Substitutions in a minibinder against a Spirosomataceae response regulator

Target, a response regulator from Spirosomataceae: MERKMIDKKRILIADDDRNVRKLLTIQLDRAGYEVILADNGLEAIRMLRAMPQPPDLILLDLLMPMYSGLDVLEKLKETSPTIPVMLMSAVELPIARQVVVLSNPIPYLVKPFELPVLLKKIETLLQPVSVID

Starting design, an 80-residue minibinder: SKEREREILLFPKLHHLFLKLVKLALKFGPELALQLFERFGEELERIYRKYGKDNEEVREMMKEYREIYEEIKEKVKRAQ

This is the structural model for those sequences.
């Protein structure tokens, strides 16, 4: 059994739904990722400030109590602007998506999503910049 | 019921997100904010009507929602 700890990508999941956190933890662990969990937006920000190493990607739920994913995103632009973020939302409304995307041109995924679609988007976001050959 | 409990717990999150979306939309003009009220607001209005009589928090959110809606409608009228 070979240990690949320094090659393992780390994904922070900020979502207040325990079932979503549980599902994503199982599936992302199987896909070879290290998963870090935050139960809400404020906890996500506190954890990011305290981490010795930032995560490689943040999966951020828009629909959280008191401190929405939009609030977290605003804070991230101030404190950790280089960490890739993918927004997740159970609200499938074209007008809401339009407003979010106009203001924040980052990946947006509607819940429920197909696991293969999620994994492909994660792989794309985690790809290093290619050296031009 | 469990459905009632779920909708009551979901509603504050939807209300908070909705207000943030309105704030963002206003950066692009009151017409876009009005479209949010007219298209997103149907689901919020259903919840307000269903639970507002029995839940003070829902009733206060409903009041806030309607005050902002009237402000936005007035802004759109003035822009015309």
């Amino acid at each position: 059994m070979e240990r690949k700890m320094i090659d393992k990508k780390r994904i922070l999941i900020a979502d207040d739904d325990r079932n979503v956190r549980k599902l994503l933890t199982i599936q992302l662990d199987r896909a070879g990722y290290e998963v870090i969990l935050a139960d809400n937006g404020l906890e996500a920000i506190r954890m990011l400030r305290a981490m010795p190493q930032p995560p490689d990607l943040i999966l951020l739920d828009l629909l959280m109590p008191m401190y929405s994913g939009l609030d977290v995103l605003e804070k991230l632009k101030e404190t950790s602007p280089t960490i890739p973020v993918m927004l997740m939302s159970a609200v499938e409304l074209p007008i809401a998506r339009q407003v979010v995307v106009l203001s924040n041109p980052i990946p947006y995924l509607v819940k429920p999503f197909e696991l293969p679609v999620l994994l492909k988007k994660i792989e794309t976001l985690l790809q290093p910049v290619s050296v031009i050959d | 019921s469990k459905e009632r409990e779920r909708e009551i717990l979901l509603f504050p999150k939807l209300h908070h997100l909705f207000l943030k979306l309105v704030k963002l939309a206003l950066k692009f003009g009151p017409e876009l904010a009005l479209q949010l009220f007219e298209r997103f607001g149907e689901e919020l209005e259903r919840i307000y009507r269903k639970y507002g009589k029995d839940n003070e928090e829902v009733r206060e959110m409903m009041k806030e929602y309607r005050e902002i809606y009237e402000e936005i409608k007035e802004k759109v009228k003035r822009a015309q």

The target site was a hydrophobic surface formed by Leu63, Leu70, Leu93, Ile95, Ala96, Val99 and Leu102, bordered by the acidic Asp16, Asp71 and Glu74. The starting binder met it with two helices, using residues from Lys13 to Phe28 on the first and from Leu32 to Phe40 on the second. All structures and effects described here were computed by structure prediction, and none was measured.

In round 1, L36K on the binder's second helix was predicted to be very harmful. Leu36 had rested against target Ile95 and Val99, and the lysine variant could not be placed reliably on the target. A charge between these nonpolar side chains probably carried a high cost, since it would shed water without gaining a partner.

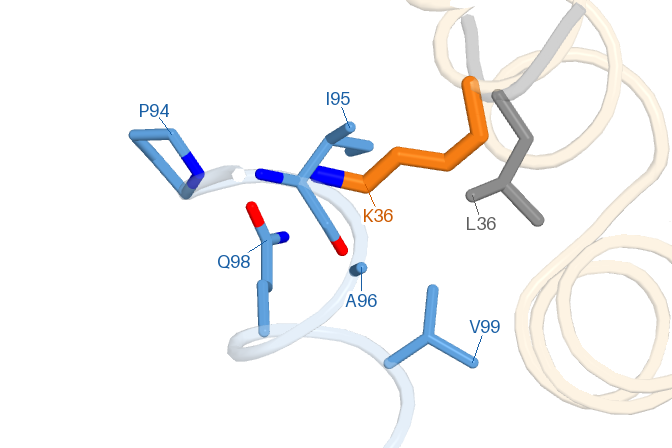
L36K overlaid on the earlier design's pose, with the old side chain in gray, the new one in orange and target residues, including Ile95, Ala96 and Val99, in blue. These views use one predicted model apiece and draw its polar contacts as dashes; some don't hold up in repeat predictions, and the text doesn't count them.

Round 2 tested F28I on the first helix, which was predicted to be harmless. Isoleucine contacted target Leu102 as phenylalanine had, apparently an adequate nonpolar replacement in this design, although binder Leu36 lost contact with target Val99. With no gain, the starting design remained the current lead.

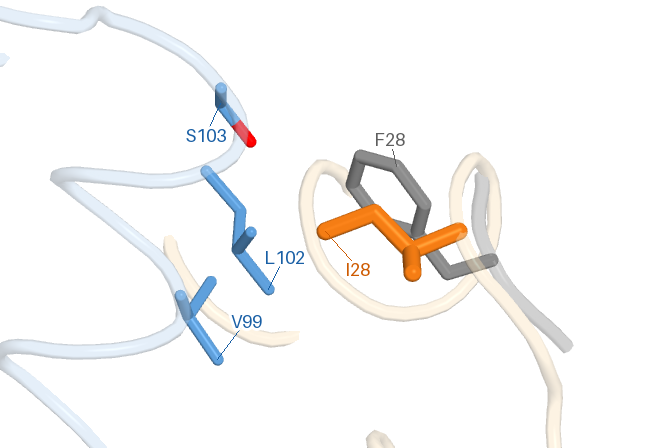
F28I beside target Val99, Leu102 and Ser103.

The prediction for L24F, in round 3, was harmful. Leu24 on the first helix had lain against target Val99 and Ser103, and with phenylalanine there was no dependable bound arrangement. The aromatic ring may have been too bulky for that space.

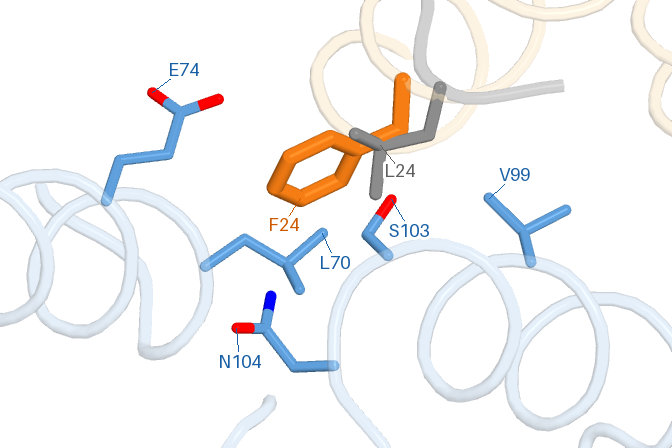
L24F with target Leu70, Val99 and Ser103.

L10I followed in round 4 and came out neutral. Both side chains only grazed target Leu63 from the first helix, suggesting a peripheral position that tolerated a change in branching. Binder Phe28 gained a contact with target Ser103, but the substitution was not kept.

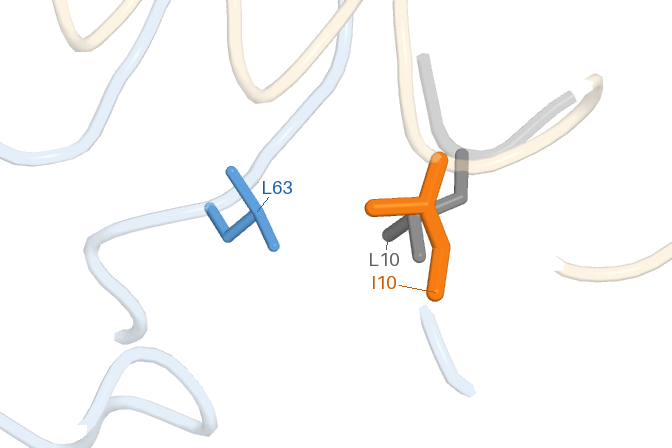
L10I near target Leu63.

Round 5 introduced R39E on the second helix, and it was predicted to be very helpful. Arg39 had contacted only target Ile95. Glu39 lay against target Leu93, Pro94 and Ile95 and formed hydrogen bonds to the backbone of Ile95 and Ala96, while binder Leu36 gained a contact with Ala96. A target helix begins at Pro94, and the backbone NH groups in a helix's first turn lack partners within that helix. The carboxylate probably capped this end by accepting their hydrogen bonds, which an arginine side chain cannot do. This variant became the current lead.

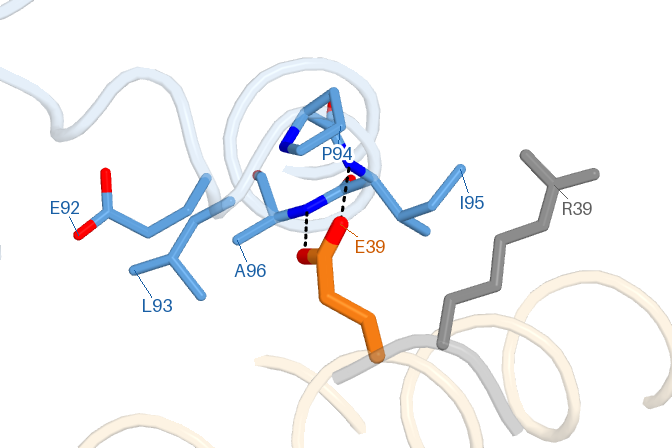
R39E with target Leu93, Pro94, Ile95 and Ala96, the earlier binder overlaid on the variant's pose.

With Glu39 in place, F28R was predicted in round 6 to be strongly harmful. Arginine kept the contact with target Leu102 and added a hydrogen bond to its backbone. On the second helix, however, binder Leu36 lost target Ala96 and Val99, and binder Glu39 lost target Leu93. The local gain seemed to be outweighed by a poorer fit elsewhere.

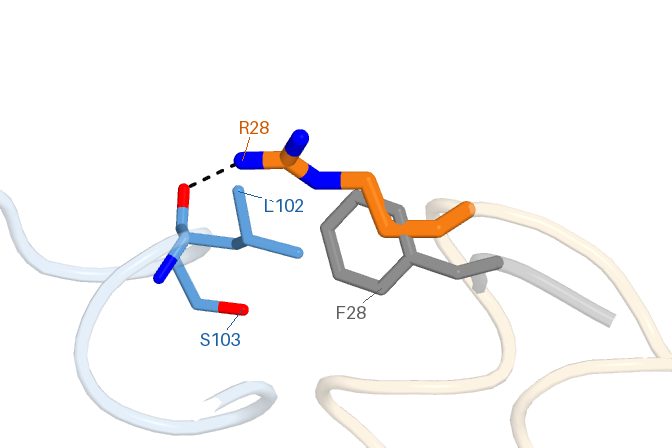
F28R next to target Leu102 and Ser103.

Round 7 tried F28Q, also very harmful in the prediction. Glutamine only brushed target Leu102 and Ser103, giving up the phenylalanine's packing against Leu102. Binder Leu36 and Glu39 lost the same contacts as in round 6, suggesting that position 28 influenced how the second helix sat.

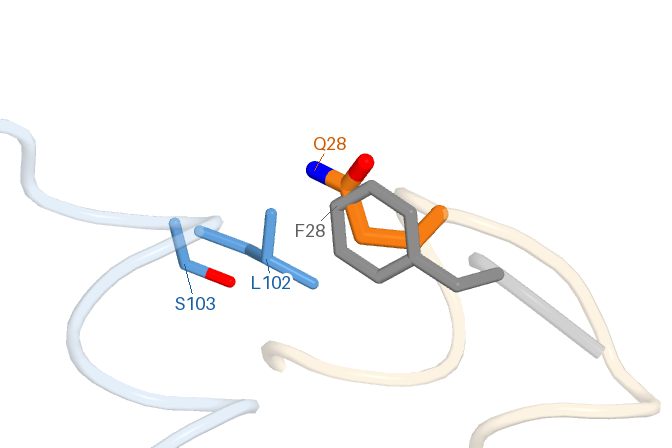
F28Q next to target Leu102 and Ser103.

In round 8, L24F was applied to the current lead and was again predicted to be harmful. Here Leu24 touched target Leu70, Val99 and Ser103. Phenylalanine retained Leu70 and Ser103 but missed Val99, as did binder Leu36, consistent with a ring that fitted this surface poorly.

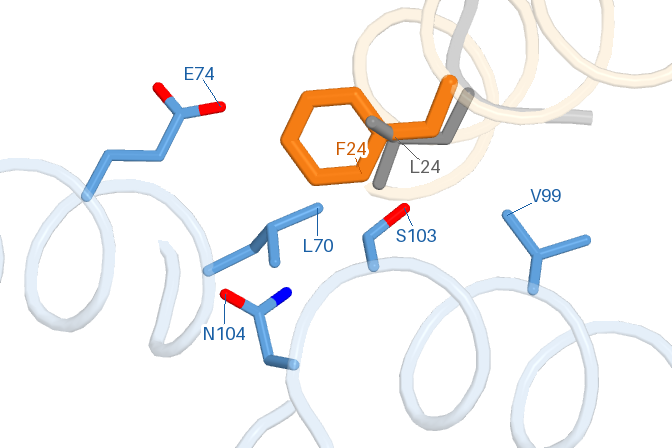
L24F among target Leu70, Glu74, Val99 and Ser103.

L24S, in round 9, had a harmful predicted effect as well. The small polar serine lost target Leu70 and scarcely reached Val99 and Ser103, probably leaving nonpolar surface uncovered. Binder His16 also lost its hydrogen bond to the backbone of target Met66, and binder Leu36 lost target Val99.

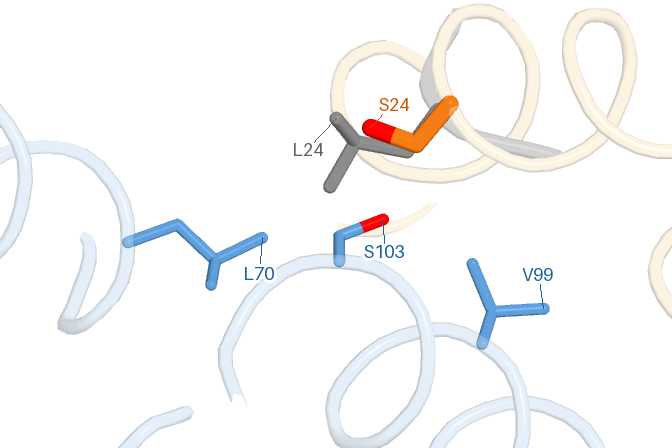
L24S with target Leu70, Val99 and Ser103.

Round 10 returned to F28I, which this time was predicted to be very harmful. Isoleucine still met target Leu102, but binder Leu36 lost target Ala96 and Val99 and binder Glu39 lost target Leu93, just as with arginine and glutamine. The Ala96 and Leu93 contacts had arrived with R39E, which may explain why a substitution tolerated in the starting design now carried a cost.

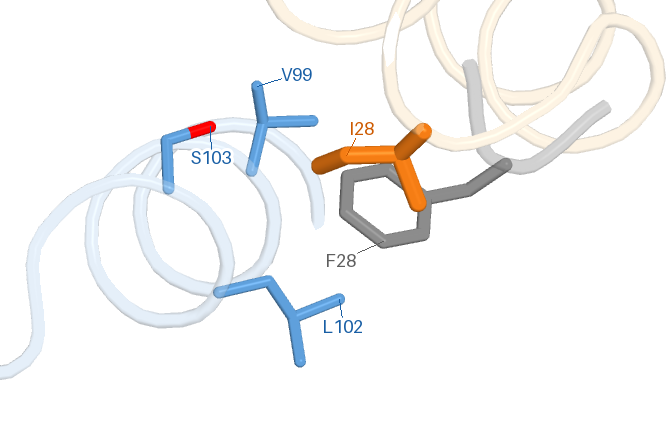
F28I alongside target Val99, Leu102 and Ser103.

For K20A on the first helix, round 11 gave a harmful prediction. Lys20 had formed salt bridges with target Asp71 and Glu74, whereas alanine offered only a contact with target Leu70. Binder Leu17 gained target Ser68, but binder His16 lost its hydrogen bond to Asp71, and binder Leu36 and Phe40 lost target Val99 and Ala96, respectively. The acidic border appeared to favor a long, positively charged partner.

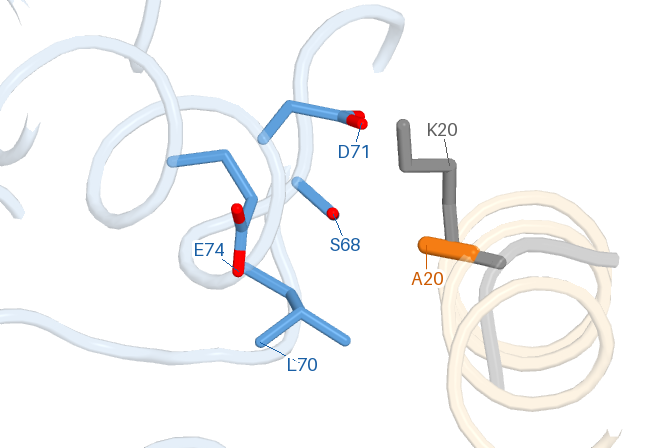
K20A near target Ser68, Leu70, Asp71 and Glu74.

Round 12 made L32Q on the second helix, predicted to be severely harmful. Leu32 had packed against target Val99, and glutamine made no consistent contact with the target. Its polar amide was presumably a poor match for the valine's methyl groups.

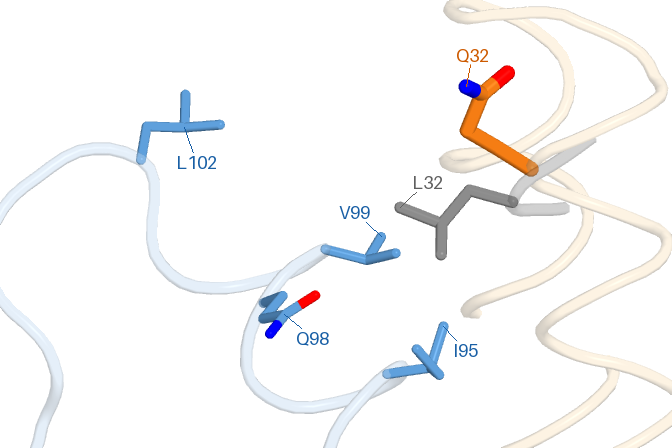
L32Q with target Ile95, Gln98, Val99 and Leu102.

One helical turn along, Q35E was predicted in round 13 to be harmless. Glutamate lay against target Ile95 as glutamine had, so this contact probably relied on their similar shape more than on charge. The current lead was unchanged.

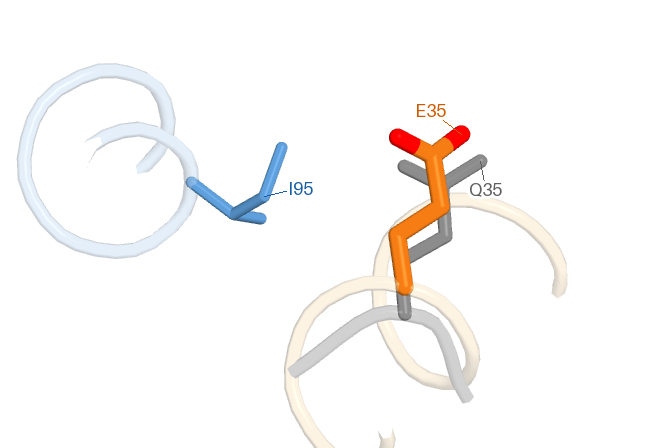
Q35E beside target Ile95.

L21V on the first helix, in round 14, was computed to be very harmful. Leu21 had spanned target Leu70, Ala96 and Val99, linking two target helices, and the shorter valine no longer reached Leu70. The hydrogen bond from binder His16 to the target Met66 backbone disappeared, as did the contact of binder Leu36 with Val99. Both lost reach and valine's branching close to the backbone may have contributed.

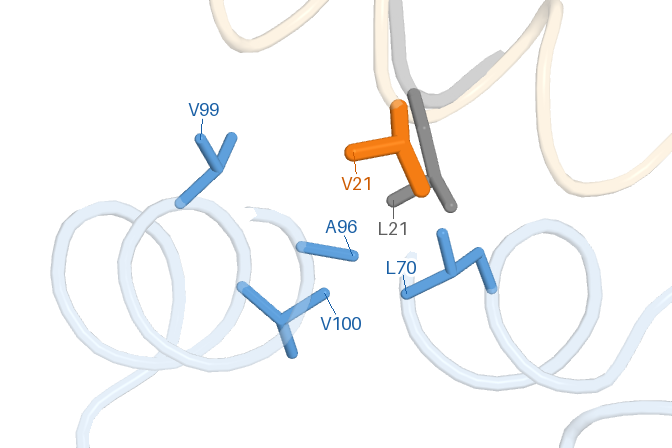
L21V among target Leu70, Ala96, Val99 and Val100.

Round 15 examined E39I, and the predicted effect was strongly harmful. Isoleucine touched only target Ile95, without the backbone hydrogen bonds or the contacts with target Leu93 and Pro94. Binder Leu36 and Phe40 both lost target Ala96. Since arginine and isoleucine both fared far worse than glutamate, the benefit probably came from the carboxylate itself, beyond the removal of a positive charge.

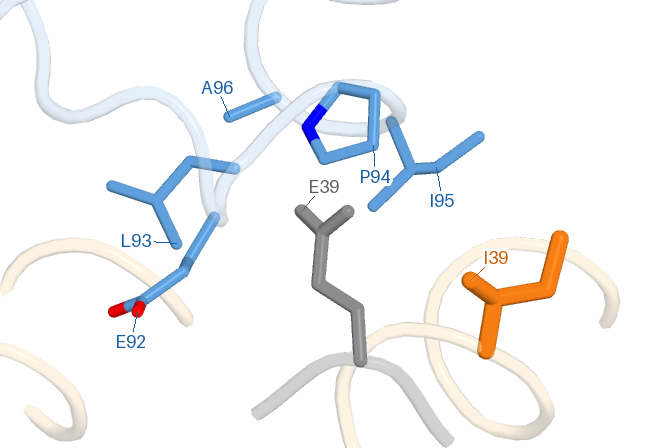
E39I with target Leu93, Pro94, Ile95 and Ala96.

In round 16, F37A on the second helix was predicted to be helpful. Neither phenylalanine nor alanine made a lasting contact with the target, and the only change elsewhere was that binder Leu36 lost target Val99. The contacts did not explain the gain, though they suggested that this particular loss was not enough to account for earlier setbacks. The variant, carrying R39E and F37A, became the current lead.

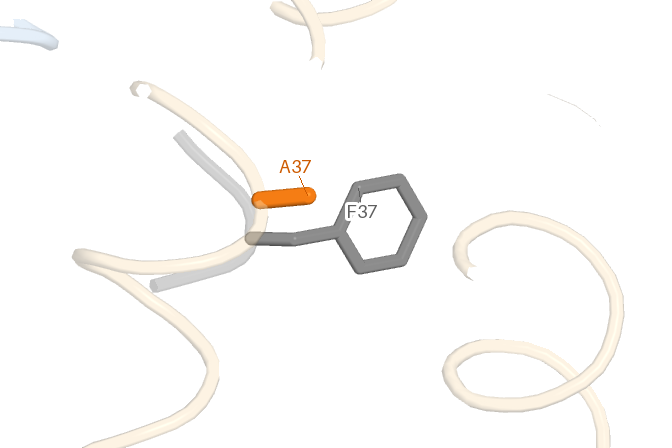
F37A on the binder, with no target residue near enough to be shown.

The substitution in round 17, L21K, was predicted to be very harmful. Where leucine had fitted among target Leu70, Ala96 and Val99, lysine left the binder without a well-defined position on the target. As at binder position 36, the likely cause was a charge in nonpolar surroundings.

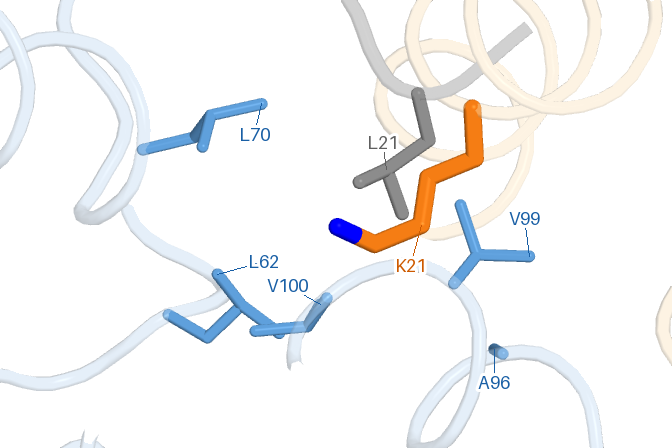
L21K among target Leu62, Leu70, Ala96 and Val99.

Round 18 brought L24I, which was harmless by prediction and was not carried forward. Isoleucine kept target Val99 while losing Leu70 and Ser103. Phenylalanine and serine had both lost or weakened the Val99 contact, so aliphatic packing there appeared to be the main contribution of this position.

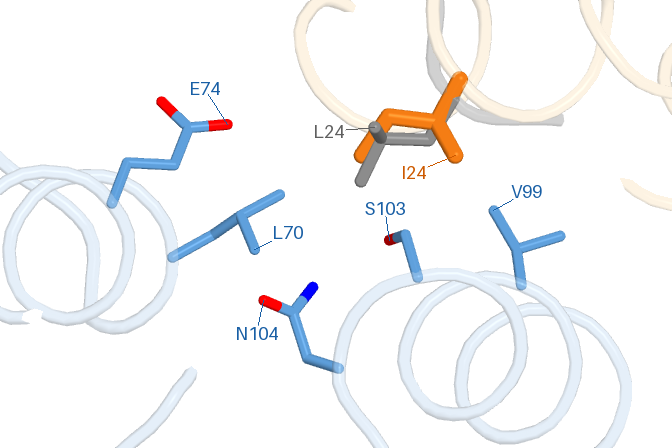
L24I with target Leu70, Val99 and Ser103.

L21G, in round 19, was predicted to be harmful. Glycine lost target Ala96 and only skimmed Leu70 and Val99. Binder Leu17 picked up target Leu70, and binder Leu36 exchanged target Ile95 for Val99. These neighbors may have partly covered the gap, which could explain why glycine cost less than valine had in the earlier lead. Side-chain size alone did not account for the results at this position.

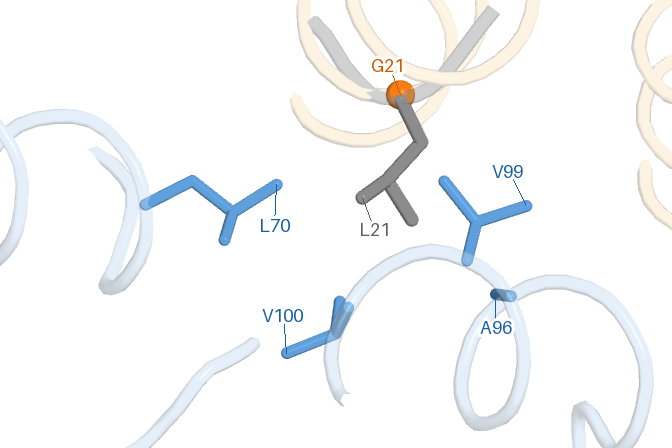
L21G near target Leu70, Ala96, Val99 and Val100.

The best design overall was that of round 16, with R39E and F37A. It was predicted to be far better than the starting design, and its interface was modelled with confidence.

Final design: SKEREREILLFPKLHHLFLKLVKLALKFGPELALQLAEEFGEELERIYRKYGKDNEEVREMMKEYREIYEEIKEKVKRAQ

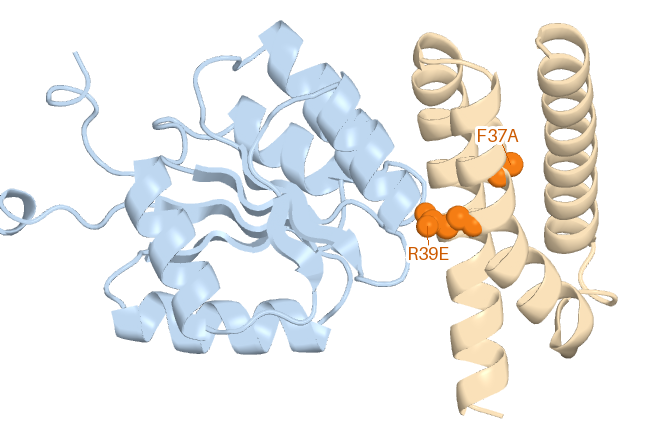
The final complex, with the target in pale blue, the binder in pale orange and the side chains introduced by R39E and F37A as orange spheres.

Against this target, the predictions favored a hydrophobic center with polar contacts on either side. The center consisted of binder Leu21, Leu24, Leu32 and Leu36 over target Leu70, Ile95, Ala96 and Val99, with isoleucine an acceptable alternative at position 24. On one side, binder Glu39 hydrogen-bonded to the backbone of target Ile95 and Ala96, and with it present, phenylalanine was the best residue tried at binder position 28, against target Leu102. On the other side, binder Lys20 paired with target Asp71. Binder Lys13 and His16 added polar contacts there, and Leu14, Leu17, Ala25 and Phe40 extended the packing, but none of these was varied.

Binder positions 10 and 35 tolerated the similar-sized replacements tried, and alanine was favored over phenylalanine at position 37, which lacked a lasting target contact. The predictions disfavored charged or polar residues in the center, shorter side chains at position 21, an aromatic ring at 24, and the loss of Lys20, of Glu39, or of Phe28 once Glu39 was in place.